Nanobody substitutions against a phage regulatory protein

The target is a phage regulatory protein from Enterobacterales.

Target sequence: MATLISIYIPKAKLTTKEFAELHGMKPRTVRSWCEKGILSQDKKSHKNSRNTIHYLKYIERQTRQALGHNRFQIIVGREPSCTQ

Starting nanobody, numbered sequentially rather than by an antibody scheme: QVQLQESGGGLVQAGGSLRLSCAASGRTSSLFSTGWYRQAPGKEREFVATINRAGILIYADSVKGRFTISRDNAKNTVYLQMNSLKPEDTAVYYCAAASPDYYNPIPYDEDDFKYWGQGTQVTVSS

In silico complex, binder last:
Amino acid sequence: MATLISIYIPKAKLTTKEFAELHGMKPRTVRSWCEKGILSQDKKSHKNSRNTIHYLKYIERQTRQALGHNRFQIIVGREPSCTQ
Amino acid sequence: QVQLQESGGGLVQAGGSLRLSCAASGRTSSLFSTGWYRQAPGKEREFVATINRAGILIYADSVKGRFTISRDNAKNTVYLQMNSLKPEDTAVYYCAAASPDYYNPIPYDEDDFKYWGQGTQVTVSS
């Protein structure tokens, strides 16, 4: 049978702080990963806007590398409910 | 060393619900990825669900929308809430946990998991 899997993540884009909190990392480390290109960022819309990390892209890449194939889907938002 | 103990299995009618528990002892497994596999008689063991260290949830397509994995870090326990059960869900359910030094954020393959419980039987009658 097909071994399709579904991966649930909270948001498609995260701030540096959100990523750090979610993954148990220091914000400085997350900023370093952005500078090194490990994490993709959306371009700022203006000088004072905060950078956002393209989290969906990051998880997609990590999943493809871990599985070695593309037979998966990533779902953003609420977890499936036991009764819904 | 980590020890895993499943509980909550049993006999239930189709359409019913069960909640499985996986209690970890020894080293804290609440910092590790933890998941569920199942094996029906005469079939290969198959992946059911995983919750990773960051709280990312991974489900086999066959259980998506019916099963929910969750974790209580204070109790070092991972749960599998199983709703809308079908006779095809009949199997021995195994809890599994990854090693703390294993760097796979999306653990899915059996080789991703170092520690295994002894299993709990779930039987769904028609």

All structures and outcomes here are predicted, and none has been measured.

Step 1 makes Ile106Asn in CDR3, where the isoleucine rests against target Thr63. The modelled interface deteriorates sharply, and the starting design remains the parent, the best design so far. The variant cannot be placed reliably on the target. Asparagine may be too polar to replace a branched, hydrophobic side chain here.

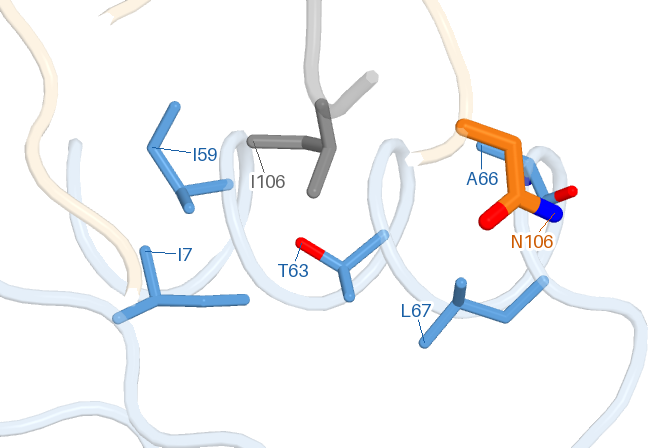
Ile106Asn laid onto the parent's pose, with the old side chain gray, the new one orange and target residues, including Ile7 and Thr63, blue. The close-ups each come from a single predicted structure, whose polar contacts are dashed; some don't hold up in repeat predictions, and the text doesn't count them.

Step 2 combines Gly55Glu + Ile106Thr. Gly55 in CDR2 has no stable contact, while Ile106 touches target Thr63. Computed binding goes up greatly, and this becomes the parent. Thr106 lies against target Ile7 and hydrogen-bonds to Thr63, while Glu55 grazes target Tyr8 and Pro10. Binder Tyr102 also gains target Trp33 and Tyr58, and binder Asn104 reaches target Ala66. Threonine plausibly suits this mixed surface by keeping a branched shape and adding a hydroxyl, though neither substitution is tested alone.

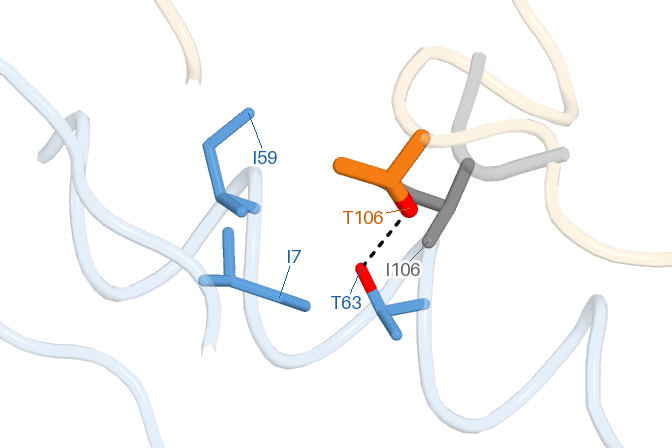
Ile106Thr beside target Ile7, Ile59 and Thr63.

Step 3, Thr106Gly + Tyr108Met, replaces that threonine and a CDR3 tyrosine lying on target Ile5 and Leu67. Computed binding goes far down, so the parent stays. Neither new residue holds a contact, and binder Tyr102 leaves target Trp33 and Tyr58. Binder Pro105 and Pro107 find new contacts, but these apparently cannot replace the lost anchoring.

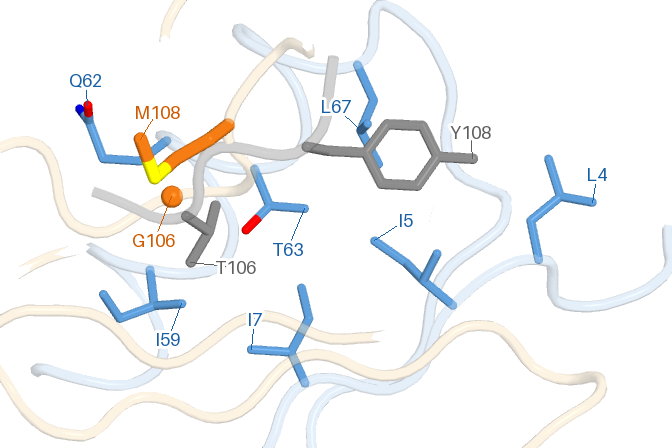
Thr106Gly + Tyr108Met near target Ile5, Ile7, Thr63 and Leu67.

Step 4 tries Tyr59Val + Pro105Trp. Tyr59 in CDR2 pairs its backbone with target Ser6 and touches Tyr8 and Pro80; Pro105 in CDR3 sits on target Tyr58, Ile59 and Gln62. The modelled interface holds about level, and the parent is kept. Val59 retains target Ser6 and Tyr8, and Trp105 covers target Ile59, Gln62 and Thr63. Gains at binder Asp61 may offset losses at binder Tyr102 and Asn104.

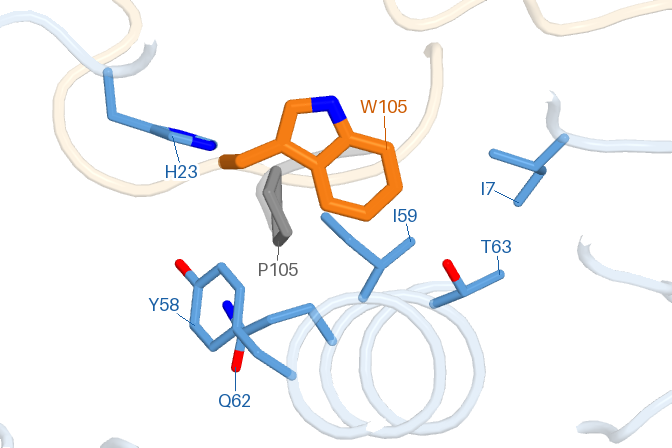
Pro105Trp with target Tyr58, Ile59, Gln62 and Thr63.

Step 5 makes Glu55Gly + Ile56Val in CDR2, where Glu55 skims target Tyr8 and Pro10 and Ile56 presses on target Ile9. The modelled interface deteriorates, and the pair is dropped. Gly55 keeps the light contacts, and Val56 touches target Ile9 and Tyr55. The contacts do not explain the decline, though valine may fill the hydrophobic site less fully.

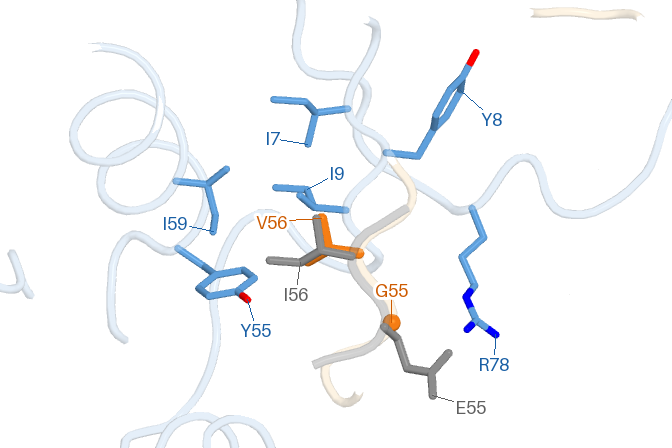
Glu55Gly + Ile56Val near target Tyr8, Ile9 and Tyr55.

Step 6 is Leu57Ile + Ile58Val, also in CDR2. Leu57 pairs its backbone with target Tyr8 and leans on Tyr8 and Glu79, while Ile58 meets target Ile5 and Ile7. Computed binding is essentially unchanged, and the parent stands. Ile57 keeps only the backbone bond, Val58 keeps the same partners, and binder Tyr59 picks up target Glu79. Backbone pairing probably helps this stretch tolerate similar side chains.

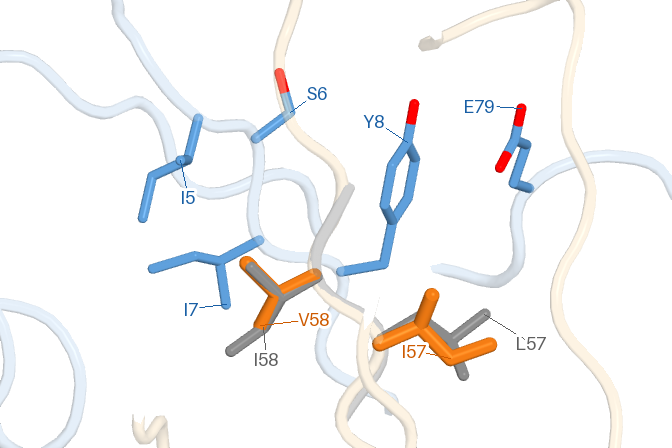
Leu57Ile + Ile58Val along target Ile5, Ile7, Tyr8 and Glu79.

Step 7 makes Tyr108Glu, replacing the ring that lies on target Ile5 and Leu67. The modelled interface deteriorates badly, so the tyrosine stays. The nanobody adopts a different pose, with Glu108 against target Lys11 and Ala12 and hydrogen-bonded to the latter's backbone. A carboxylate is costly to bury and probably does not suit the original hydrophobic patch.

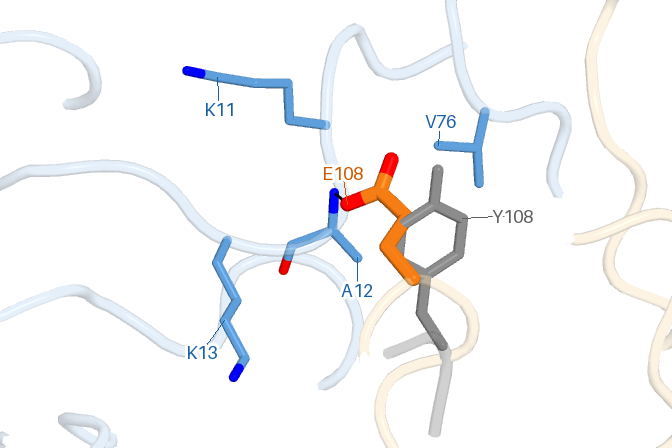
Tyr108Glu near target Lys11 and Ala12, with the parent laid onto the new pose.

Step 8 combines Arg53Leu + Ile58Trp + Tyr102Trp. Arg53 in CDR2 brushes target Leu22, and Ile58 contacts target Ile5 and Ile7. Tyr102 in CDR3 rests on target Trp33 and has a backbone hydrogen bond to target Tyr58. Computed binding goes down steeply, and the parent is retained. No dependable pose emerges. Tryptophan at binder position 58 may crowd the target strand, but any of the substitutions could be responsible.

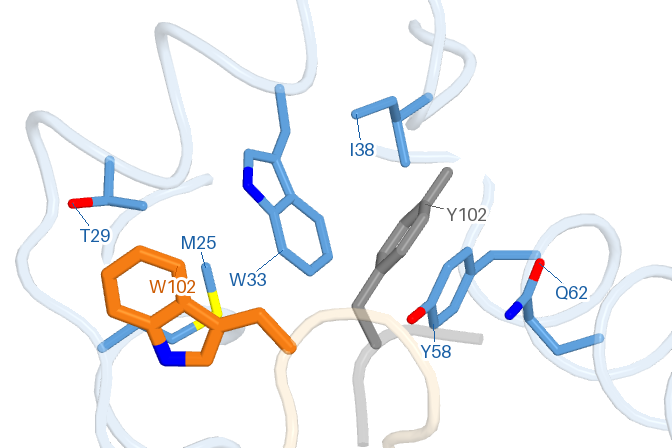
Tyr102Trp among target Met25, Trp33 and Tyr58.

Step 9 pairs Glu55Gly + Asp101Asn. Glu55 lightly touches target Tyr8 and Pro10, and Asp101 in CDR3 has no lasting contact. Computed binding stays about the same, and neither is adopted. The new residues behave like the old, while binder Tyr102 gains target His23. Since Glu55Gly is tolerated here, Ile56Val looks the likelier cause of the decline in step 5.

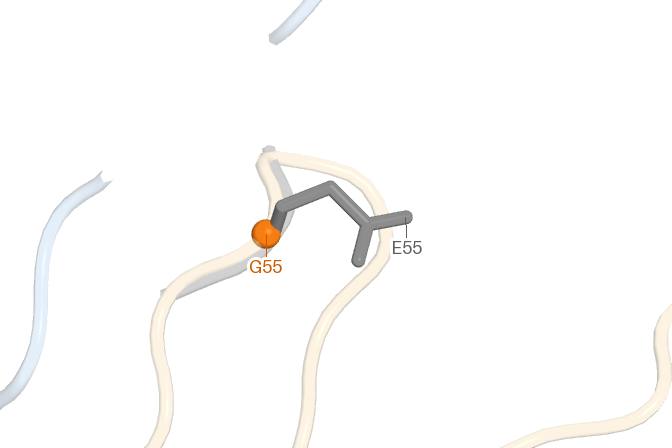
Glu55Gly, with no target residue near enough to draw.

Step 10 tries Phe32Thr + Ile56Met. Phe32 in CDR1 lies against target His23, and Ile56 against target Ile9. The modelled interface deteriorates, leaving the parent in place. Thr32 loses contact, while Met56 reaches target Ile9 and Ile59. Binder Tyr103 takes up target His23, but binder Tyr102 and Asn104 lose their partners, which suggests an unfavorable rearrangement of CDR3.

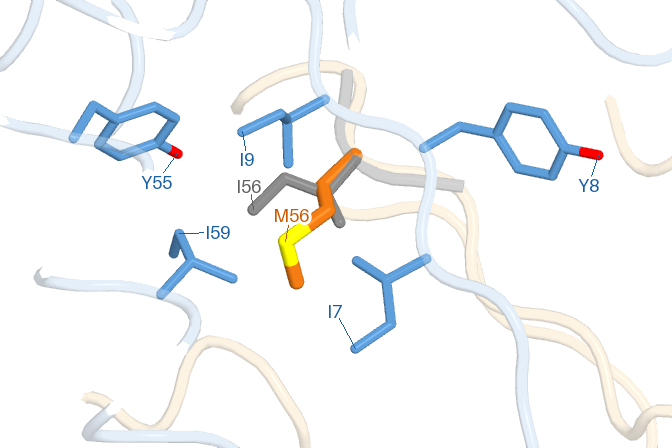
Ile56Met with target Ile9, Tyr55 and Ile59.

Step 11 makes Tyr59Arg, at the residue that pairs with target Ser6 and touches Tyr8 and Pro80. The modelled interface improves, giving a new parent. Arg59 keeps the backbone pairing, hydrogen-bonds to target Tyr8 and forms a salt bridge with target Glu79. Binder Asp61 also gains contacts with target Ile5 and Ser6. The likely benefit is a long, positive side chain reaching an acidic neighbor.

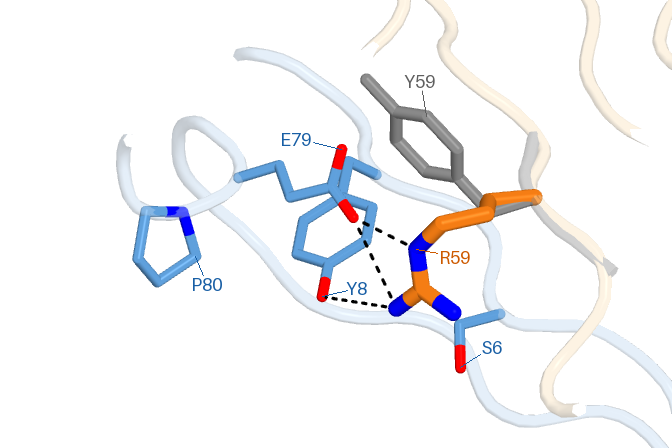
Tyr59Arg beside target Ser6, Tyr8, Glu79 and Pro80.

Step 12 is Phe32Ser + Tyr103Val + Thr106His. Phe32 touches target His23, Tyr103 in CDR3 has a backbone hydrogen bond to target Gln62, and Thr106 engages target Ile7 and Thr63. Computed binding goes down heavily, and the set is discarded. Ser32 has no steady partner, and Val103 only grazes target Tyr58. His106 still bonds to target Thr63 but trades Ile7 for Ile59 and Gln62. Lost packing probably contributes, though the causes cannot be separated.

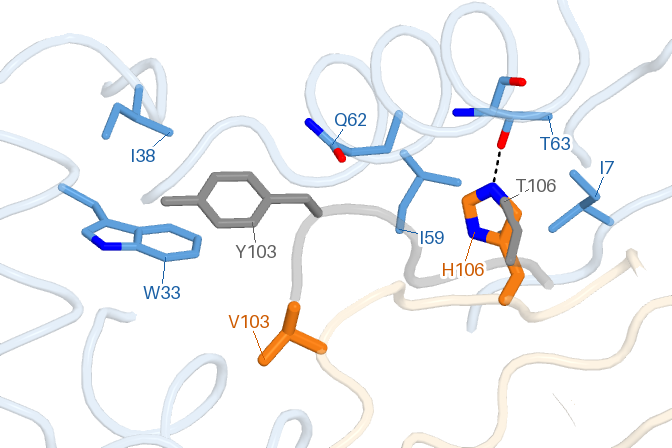
Tyr103Val + Thr106His near target Ile7, Ile59, Gln62 and Thr63.

Step 13 combines Phe32Ile + Leu57Met + Asn104Trp. Phe32 meets target His23, Leu57 meets target Tyr8 and Glu79, and Asn104 in CDR3 just reaches target Ala66. The modelled interface deteriorates severely, and the parent carries on. Ile32 loses target His23, Met57 keeps only target Tyr8, and Trp104 spreads over target His23, Tyr58, Ile59 and Gln62. Binder Ala54, Glu55 and Arg59 lose contacts, so the bulky ring may be displacing CDR2.

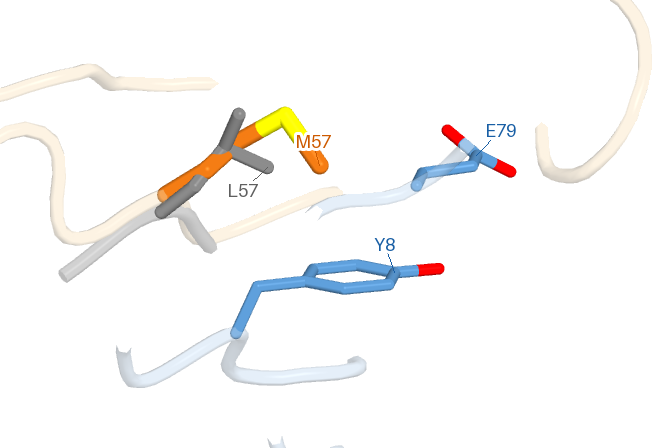
Leu57Met with target Tyr8 and Glu79.

Step 14 makes Phe32Tyr + Tyr108Thr + Asp109Arg. Phe32 rests on target His23 and Tyr108 on target Ile5 and Leu67, while Asp109 in CDR3 brushes target Ala66. Computed binding goes up, and all three pass into the parent. Tyr32 and Thr108 touch the same partners only lightly, and Arg109 lies against target Leu67. The contacts do not clearly explain the gain, though arginine's long chain may suit this hydrophobic patch better than a carboxylate.

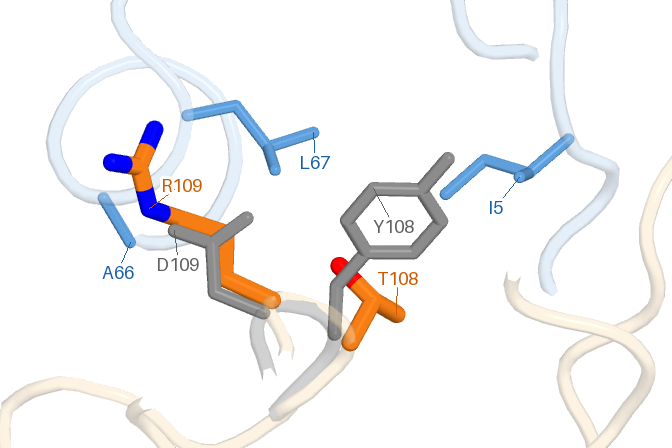
Tyr108Thr + Asp109Arg near target Ile5, Ala66 and Leu67.

Step 15 tries Ser99Leu at a CDR3 position without a stable target contact. The modelled interface is much as before, and the serine stays. Binder Arg59 shows a hydrogen bond to target Tyr8 again, but Leu99 finds no partner, which is probably why it matters little.

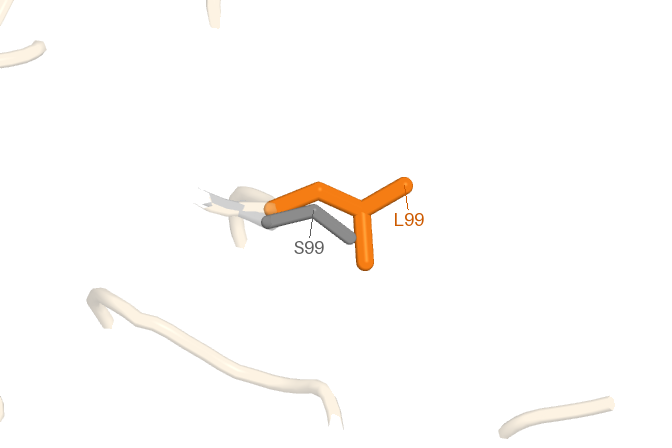
Ser99Leu, with no target residue close enough to show.

Step 16 combines Ala54Trp + Glu55Ile + Tyr103Leu. Ala54 in CDR2 sits against target Leu22 and His23, Glu55 now rests on target Pro10 and Leu22, and Tyr103 has its backbone bond to target Gln62. Computed binding goes down, and the parent is kept. Trp54 touches target Pro10 and Leu22, Ile55 meets target Ile9, and Leu103 keeps the bond. The pose shifts so that binder Ile56 replaces Leu57 in pairing with target Tyr8, suggesting that added bulk pushes the strands out of register.

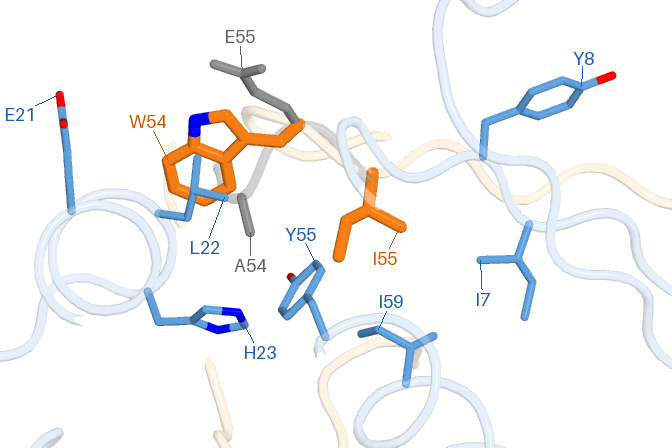
Ala54Trp + Glu55Ile near target Tyr8, Leu22 and His23.

The best design overall comes from step 14 and carries Phe32Tyr + Gly55Glu + Tyr59Arg + Ile106Thr + Tyr108Thr + Asp109Arg. Its computed binding is far above that of the start, and its interface is confidently predicted.

Final sequence: QVQLQESGGGLVQAGGSLRLSCAASGRTSSLYSTGWYRQAPGKEREFVATINRAEILIRADSVKGRFTISRDNAKNTVYLQMNSLKPEDTAVYYCAAASPDYYNPTPTREDDFKYWGQGTQVTVSS

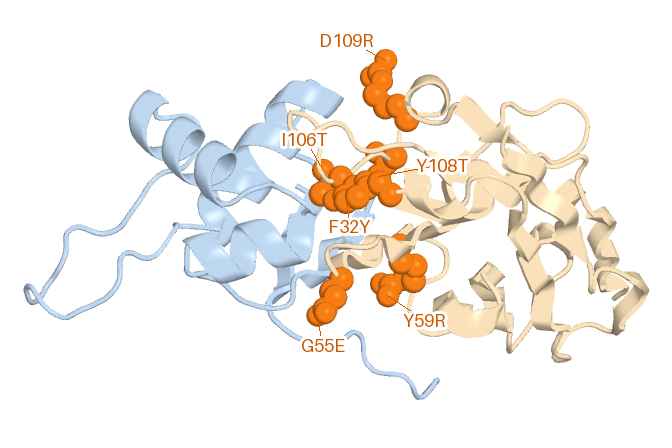
The final complex, with the target pale blue, the binder pale orange and side chains that differ from the start as orange spheres.

The predictions favor a binder that runs along the target's N-terminal strand, with the backbones of binder residues 57, 59 and 61 pairing with target Tyr8, Ser6 and Leu4. They favor aliphatic side chains at binder positions 56 to 58, preferably isoleucine at 56, and arginine at 59 to reach target Glu79. In CDR3 they favor Tyr102 against target Trp33 and a compact, branched residue at 106, where threonine can both touch target Ile7 and bond to Thr63. An aromatic residue at binder position 32, a small one at 54, and threonine at 108 with arginine at 109 are also favored, though only on evidence from combined substitutions.

The clearest things to avoid in the binder are asparagine at 106 and glutamate at 108, each of which sharply lowers predicted binding by itself. Glycine or histidine at 106 and tryptophan at 54, 58 or 104 are suspect as well, since each appears only in a combination that fares worse.